Side-chain swaps in a minibinder against a STAS domain protein

The target, a STAS domain-containing protein from Pseudomonadota: MVYGFLNAFWRHSRQFRTPPGVRSSMATPPIQSVALPRIVDLDALDALREALLDALHAGPVEISAAAVERMSTNGLFMLLSAAETARRAGSELSIVKTSDAVRAAIARLGLAEAFAPLSRDR

The starting binder, 84 residues long: SEERRRALKGLEKLIELVMNGKLTKETVEEFANELSPKDRKFILKVAEKMIKGLEEGKTPQEVVKSVYEEFKEELPALFMEPPQ

In silico complex, binder last:
């Protein structure tokens, strides 16, 4: 498993902060795109976890939920957990697109406030 | 892992019960009796928090939000840690 190597890289980079105004665009990690599958249920979560972890170790993460037709409660909690994982690591995670199904699931559970900081609708 | 999958099924069931107005001590006991002793302990801990919130007059949505907020430190481990 190579995520341990990438994790050590991220930790090292956080300790070696580039001085303000000298930050090279070539040293900035590229934005990682993660597309959610059409059905986000228990069976989808293992693969989604791996994709989110790999993305978080590689750079800032943008999640597209545009394709989602069914969103489970566990799917929503995984997205919130990924955001918390990113926050603890000093990394960025946002949701750049949603679907009607995702918006309805968030509203049904009363989680709009929890998701608001993550939204970067583009 | 199988243990993680059972915990996630239990959590989703509790949320389904509260959102449908069916979360009571009796329905939790009926559901929990089908679980292993370890899964039962976790599920009962979450259920206790949810029932307390309902007794305080919280809406189902407020209860779900409070579960997320109380277990926010534990949820990343449940959802995001890779298999050992």
């Amino acid at each position: 498993m190579v995520y341990g190597f990438l994790n050590a890289f991220w930790r090292h980079s956080r300790q070696f902060r580039t001085p303000p105004g000298v930050r090279s665009s070539m040293a900035t990690p590229p934005i990682q795109s993660v597309a959610l599958p059409r059905i986000v249920d228990l069976d989808a979560l293992d693969a989604l976890r791996e994709a989110l972890l790999d993305a978080l170790h590689a750079g800032p993460v943008e999640i597209s939920a545009a394709a989602v037709e069914r969103m489970s409660t566990n799917g929503l909690f995984m997205l919130l957990s990924a955001a918390e994982t990113a926050r603890r690591a000093g990394s960025e995670l946002s949701i750049v697109k949603t679907s009607d199904a995702v918006r309805a699931a968030i509203a049904r559970l009363g989680l709009a406030e929890a998701f608001a900081p993550l939204s970067r609708d583009r | 892992s199988e243990e993680r999958r059972r915990a996630l099924k239990g959590l989703e069931k509790l949320i389904e019960l509260v959102m449908n107005g069916k979360l009571t001590k009796e329905t939790v006991e009926e559901f929990a009796n089908e679980l292993s002793p370890k899964d039962r302990k976790f599920i009962l801990k979450v259920a206790e928090k949810m029932i307390k919130g309902l007794e305080e007059g919280k809406t189902p949505q407020e209860v779900v939000k409070s579960v997320y907020e109380e277990f926010k430190e534990e949820l990343p481990a449940l959802f995001m840690e890779p298999p050992q």

The site on the target is mostly helical. Nonpolar residues such as Leu42, Phe77, Met78, Leu80 and Leu109 lie among polar ones such as Thr73, Asn74 and Ser81 and the charged Arg49, Glu84, Arg88 and Glu113. The binder meets them mainly with helices 1 and 4, and the starting sequence is the first lead. All structures and outcomes here are computed predictions, untested by experiment.

1. S36V changes a binder loop serine that has no steady contact with the target. The resulting complex is predicted to be about as tight as with the current lead, which stays. Valine makes no steady contact either, so trading a hydroxyl for a nonpolar branch probably matters little here.

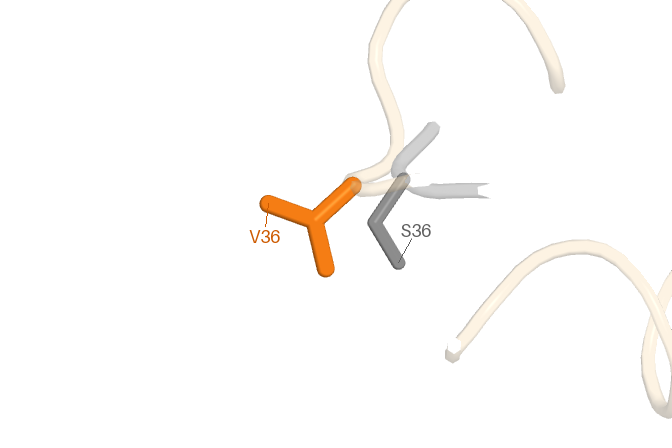
S36V has no target residue near enough to draw; close-ups show old side chains in gray, new ones in orange and target residues in blue. Only one of the repeated predictions is pictured each time, with dashes for its possible hydrogen bonds; the text counts only contacts that most of the models share.

2. R4Q+V64K changes Arg4 in helix 1, which lies against the target's like-charged Arg49, and Val64 in helix 4, which grazes its Phe77, Leu109 and Leu111. The predicted verdict is a greatly impaired binder, and the pair is dropped. No reliable bound arrangement emerges, so new contacts cannot be read. A lysine charge among nonpolar residues is a plausible cause, but the two swaps are not separated.

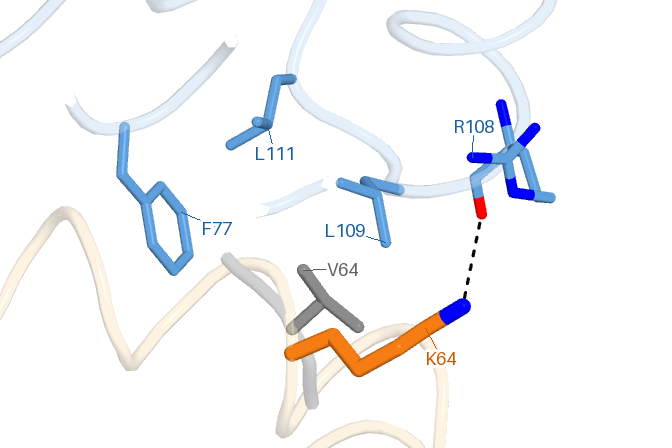
V64K is shown with the target's Phe77, Arg108, Leu109 and Leu111.

3. Q61W+K65F puts aromatic rings on helix 4. Gln61 hydrogen-bonds to the target's Arg108 backbone and rests on Leu109 and Gly110, while Lys65 forms a salt bridge with its Glu113. This variant is expected to bind far less avidly than the current lead and is set aside. Trp61 keeps the hydrogen bond but leaves Leu109, and Phe65 trades the salt bridge for contact with Ala114. In helix 1, Leu11 loses the target's Phe77 and Glu12 its hydrogen bond to Asn74, suggesting that the added bulk shifts the whole binder.

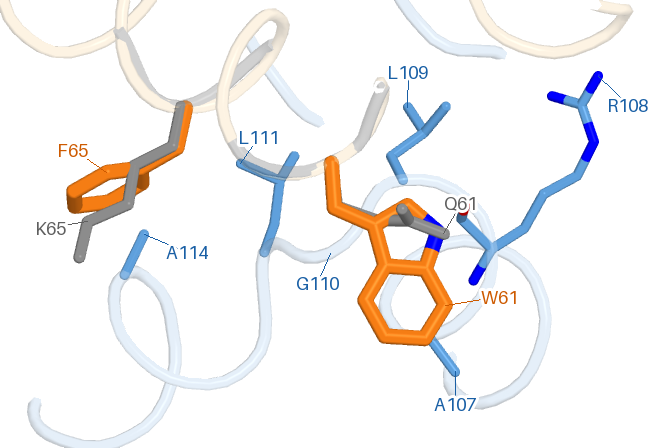
Q61W+K65F is shown with the target's Ala107 through Leu111 and Ala114, the old binder laid onto the new pose.

4. E73D+M80L alters two helix 4 residues. Glu73 pairs with the target's Arg88 near the like-charged Glu84, and Met80 nestles against its Leu52, Leu53, Ser81 and Ala82. The modelled complex is looser than with the current lead, so neither swap is kept. Asp73 preserves both charge interactions, but Leu80 misses Leu52. The binder's Phe79 also loses a backbone hydrogen bond to Arg49, and its Pro82 leaves Leu53. Branched leucine may fit worse than flexible methionine, though neither swap is tried alone.

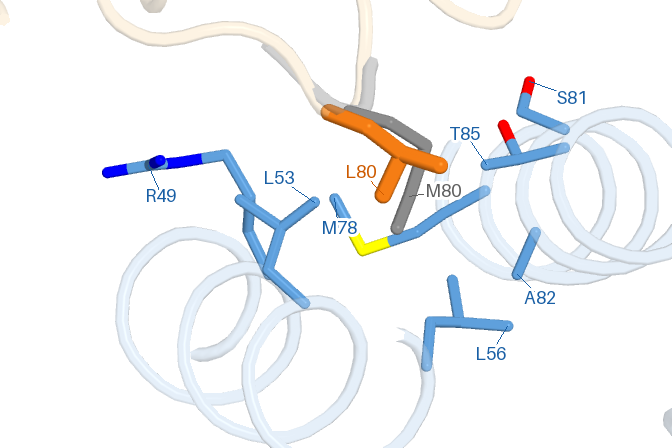
M80L is shown with target residues including Arg49, Leu53, Ser81 and Ala82.

5. V64S+E81Q changes Val64, at the edge of the target's Phe77, Leu109 and Leu111, and the loop residue Glu81, which only brushes its Arg49. The prediction is an equivalent binder, and the lead stands. Ser64 touches Leu109 and hydrogen-bonds to its backbone, while Gln81 stays marginal. A small polar residue seems tolerable at position 64, perhaps because its hydroxyl finds a partner.

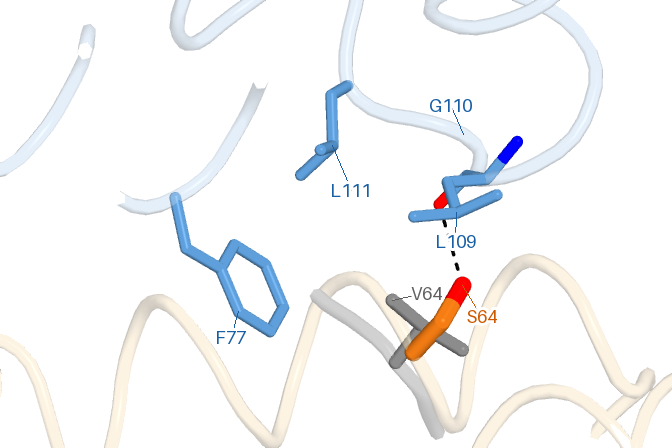
V64S is shown with the target's Phe77, Leu109, Gly110 and Leu111.

6. I15N replaces a helix 1 isoleucine that rests on the target's Thr73 and Phe77. The variant is expected to bind less avidly than the current lead and is discarded. Asn15 retains only Thr73. Its amide gains no hydrogen bond to the target, so the likely cost is that of shielding a polar group from water in largely nonpolar surroundings.

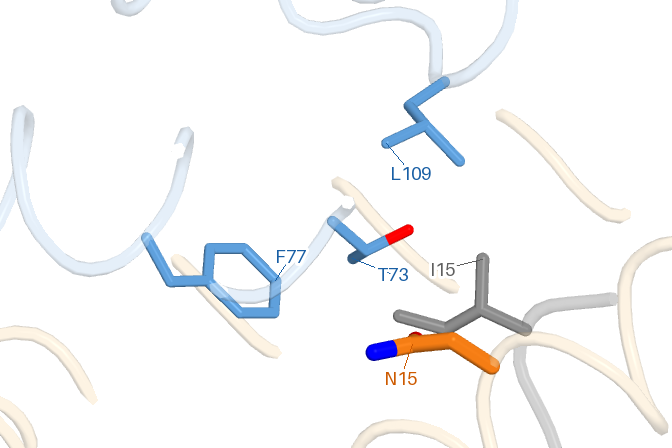
I15N is shown with the target's Thr73, Phe77 and Leu109.

7. I15V shortens the same isoleucine, against the target's Thr73 and Phe77, by one carbon. The complex is predicted to be tighter, and this variant becomes the current lead. Val15 also retains only Thr73, so losing Phe77 cannot by itself explain the asparagine result. The binder's Glu12 gains a hydrogen bond to the Asn74 backbone, and its Glu73 no longer sits close to Glu84. A smaller side chain that remains nonpolar may let helix 1 settle better.

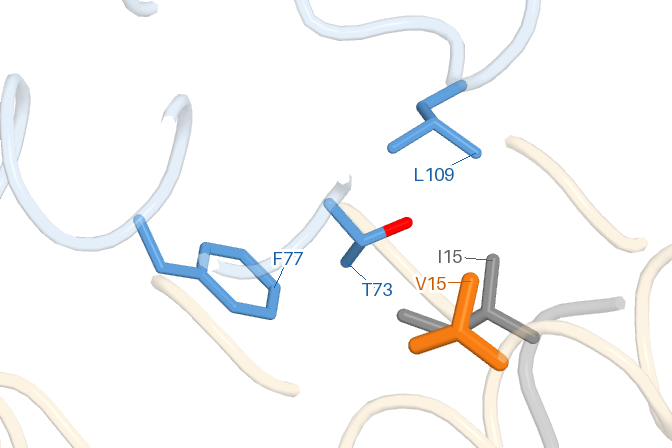
I15V is shown with the target's Thr73, Phe77 and Leu109.

8. I51F enlarges a helix 3 residue with no steady target contact. The computed verdict is an improved binder, which takes over as lead. Phe51 makes no steady contact either. Elsewhere, Val15 reaches the target's Leu109, Pro76 meets its Ser81, and Glu73 gains a backbone hydrogen bond to its Arg88, while Leu75 loses one to Ser81. The effect appears indirect, possibly through repacking within the binder.

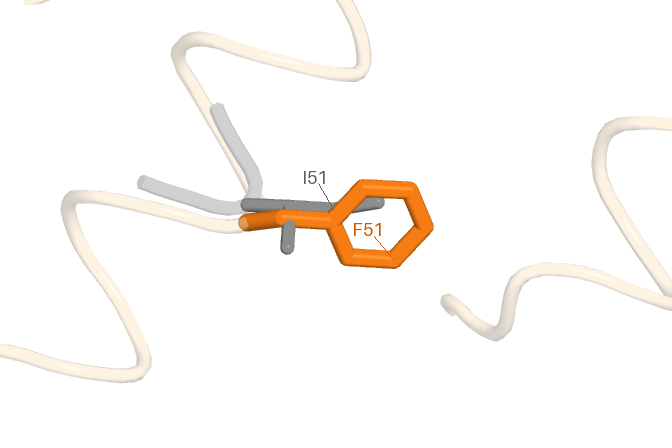
I51F is shown, with no target residue close enough to draw.

9. E16D shortens a helix 1 glutamate that has no lasting contact with the target. Predicted binding is about as avid as for the current lead, which is retained. Asp16 keeps the charge and likewise finds no partner, which probably explains the indifference.

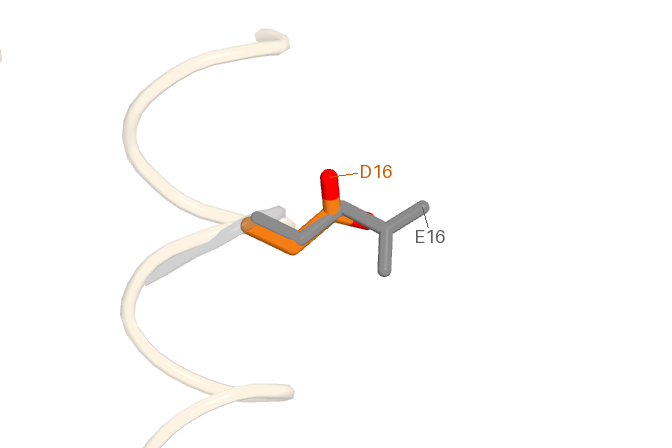
E16D is shown, again without any target residue in range.

10. E73S removes an acid from helix 4, where Glu73 now engages the target's Arg88 through a backbone hydrogen bond. The modelled complex is essentially no different in strength, and the swap is not adopted. Ser73 makes the same bond, which presumably has no need of the glutamate side chain.

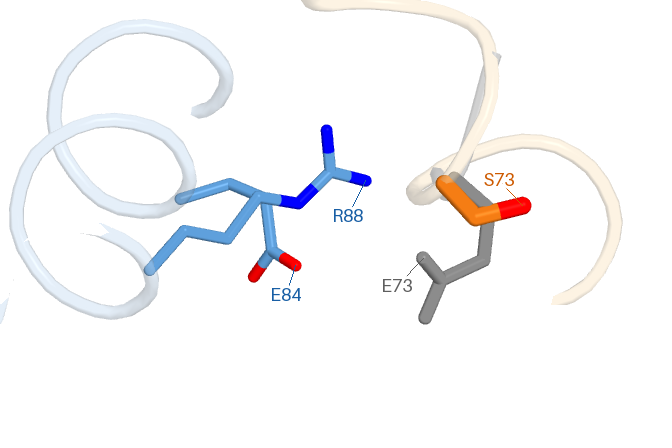
E73S is shown with the target's Glu84 and Arg88.

11. V64K+Y68Q changes Val64, lightly touching the target's Phe77, Leu109 and Leu111, and its helix 4 neighbor Tyr68, which covers the target's Phe77, Leu80 and Ala114. The predicted verdict is a severely impaired binder, and the lead is unchanged. Lys64 lies on Leu109, and Gln68 holds only Leu80. In helix 1, Glu12 loses Thr73 and its bond to the Asn74 backbone, and Val15 loses Leu109. Charged and polar groups probably suit this greasy patch poorly. Both variants containing V64K fare badly, but it never appears alone.

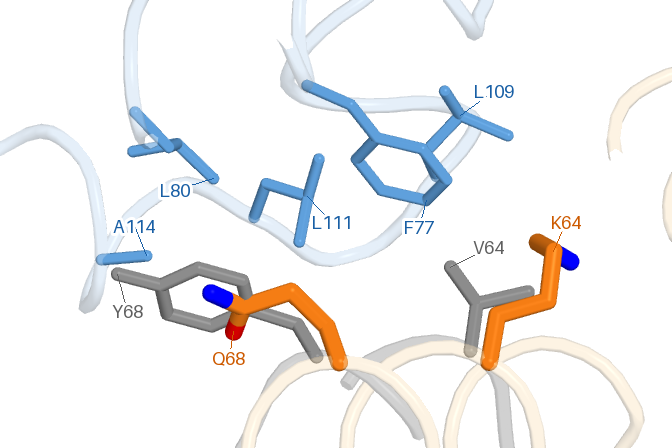
V64K+Y68Q is shown with the target's Phe77, Leu80, Leu109, Leu111 and Ala114.

12. F79L replaces a helix 4 ring that contacts the target's Asn74, Phe77, Met78 and Ser81, at a position whose backbone hydrogen-bonds to Arg49. The variant is expected to bind less avidly than the current lead and is not kept. Leu79 preserves everything except the Asn74 contact. Being nonpolar is apparently not enough here, and the ring's breadth likely fills the space better.

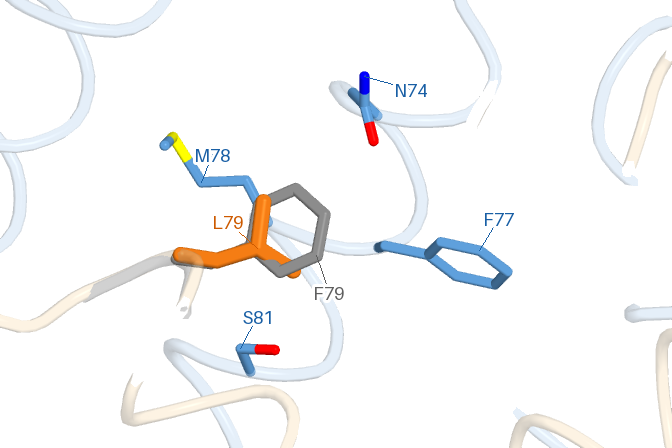
F79L is shown with the target's Asn74, Phe77, Met78 and Ser81.

13. E12Q neutralizes a helix 1 glutamate that leans on the target's Thr73 and Asn74 and hydrogen-bonds to both the side chain and backbone of Asn74. The complex is predicted to be about as tight as before, so the lead stays. Gln12 keeps only the bond to the Asn74 side chain. That may be the essential interaction, and it needs no charge.

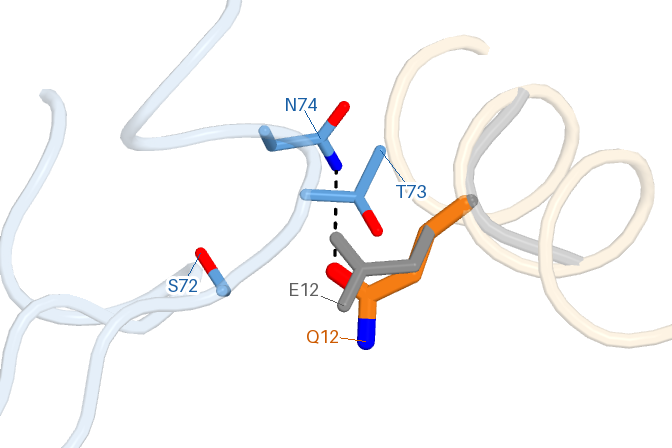
E12Q is shown with the target's Ser72, Thr73 and Asn74.

14. Y68L replaces the tyrosine lying across the target's Phe77, Leu80 and Ala114. The computed verdict is an equivalent binder, and Tyr68 remains. Leu68 holds Phe77 and Leu80 and exchanges Ala114 for Leu111. The binder's Val15 and Val64 gain contact with Phe77, while Lys65 loses its salt bridge to Glu113, among other shifts. Nonpolar coverage seems to matter more here than an aromatic ring.

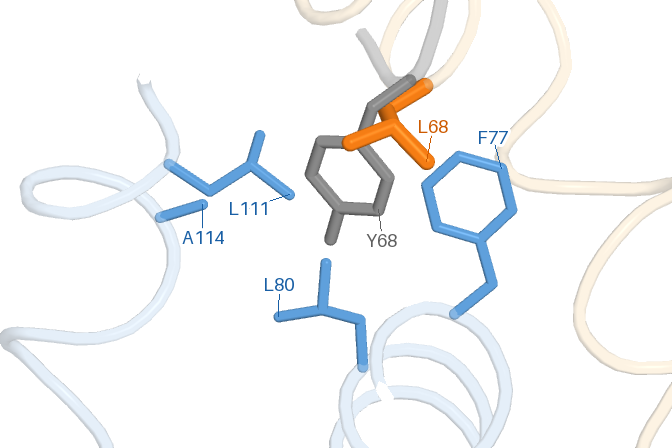
Y68L is shown with the target's Phe77, Leu80, Leu111 and Ala114.

15. E73S+P76V changes Glu73, with its backbone bond to the target's Arg88, and Pro76, which sits on the target's Ser81 and Glu84 from helix 4. This variant is expected to bind more avidly and becomes the current lead. Ser73 hydrogen-bonds to Arg88, and Val76 keeps proline's partners. The binder's Lys72 now meets Glu84, although Phe79 loses Ser81 and Met80 loses Leu52. Since E73S alone was neutral, P76V or the pairing likely supplies the gain. Valine restores the backbone NH that proline lacks and may steady the helix.

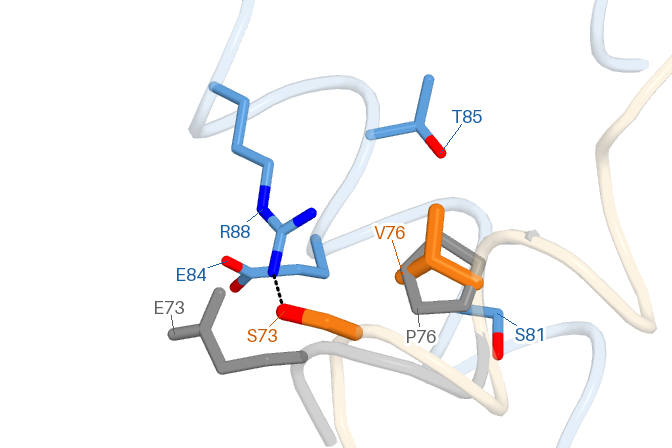
E73S+P76V is shown with the target's Ser81, Glu84, Thr85 and Arg88.

16. K9H+L75I changes Lys9 in helix 1, resting on the target's Leu42, and Leu75 in helix 4, which skims its Phe77 and Ser81. The modelled complex is about as tight as with the current lead, and the pair is left out. His9 only grazes Leu42 and Asn74, whereas Ile75 settles onto Phe77. That gain may be offset by small losses elsewhere, such as the binder's Tyr68 leaving Ala114.

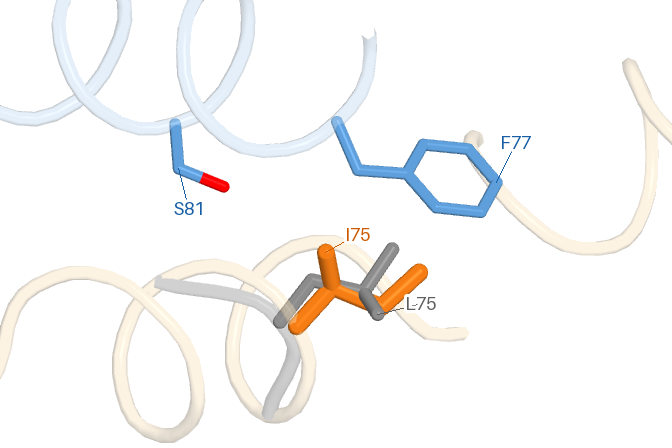
L75I is shown with the target's Phe77 and Ser81.

The best design carries I15V+I51F+E73S+P76V. It is predicted to bind far better than the starting binder, with a confidently modelled interface.

Its sequence: SEERRRALKGLEKLVELVMNGKLTKETVEEFANELSPKDRKFILKVAEKMFKGLEEGKTPQEVVKSVYEEFKSELVALFMEPPQ

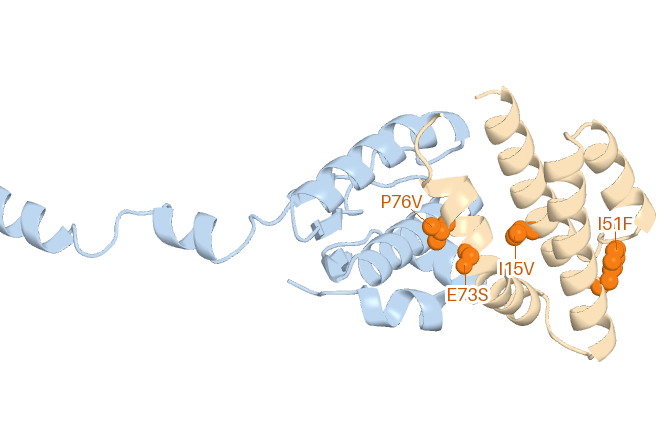
The final complex shows the target in pale blue, the binder in pale orange and the changed side chains as orange spheres.

Against this target, the predictions favor well-fitted nonpolar side chains with polar anchors around them. On binder helix 1, they favor a small nonpolar residue at 15, against the target's Thr73 and Leu109, and a hydrogen-bonding glutamate or glutamine at 12, facing its Asn74. On helix 4, they favor tyrosine or leucine at 68 over the target's Leu80, phenylalanine at 79 against its Phe77 and Met78, and valine at 76 alongside serine at 73. Met80 and Gln61 are worth retaining, though the evidence comes only from paired swaps. Behind the interface, phenylalanine is favored at 51.

The predictions argue against asparagine at 15 and leucine at 79. They also disfavor aromatic rings at 61 and 65 together, E73D+M80L, and lysine at 64 combined with glutamine at either 4 or 68.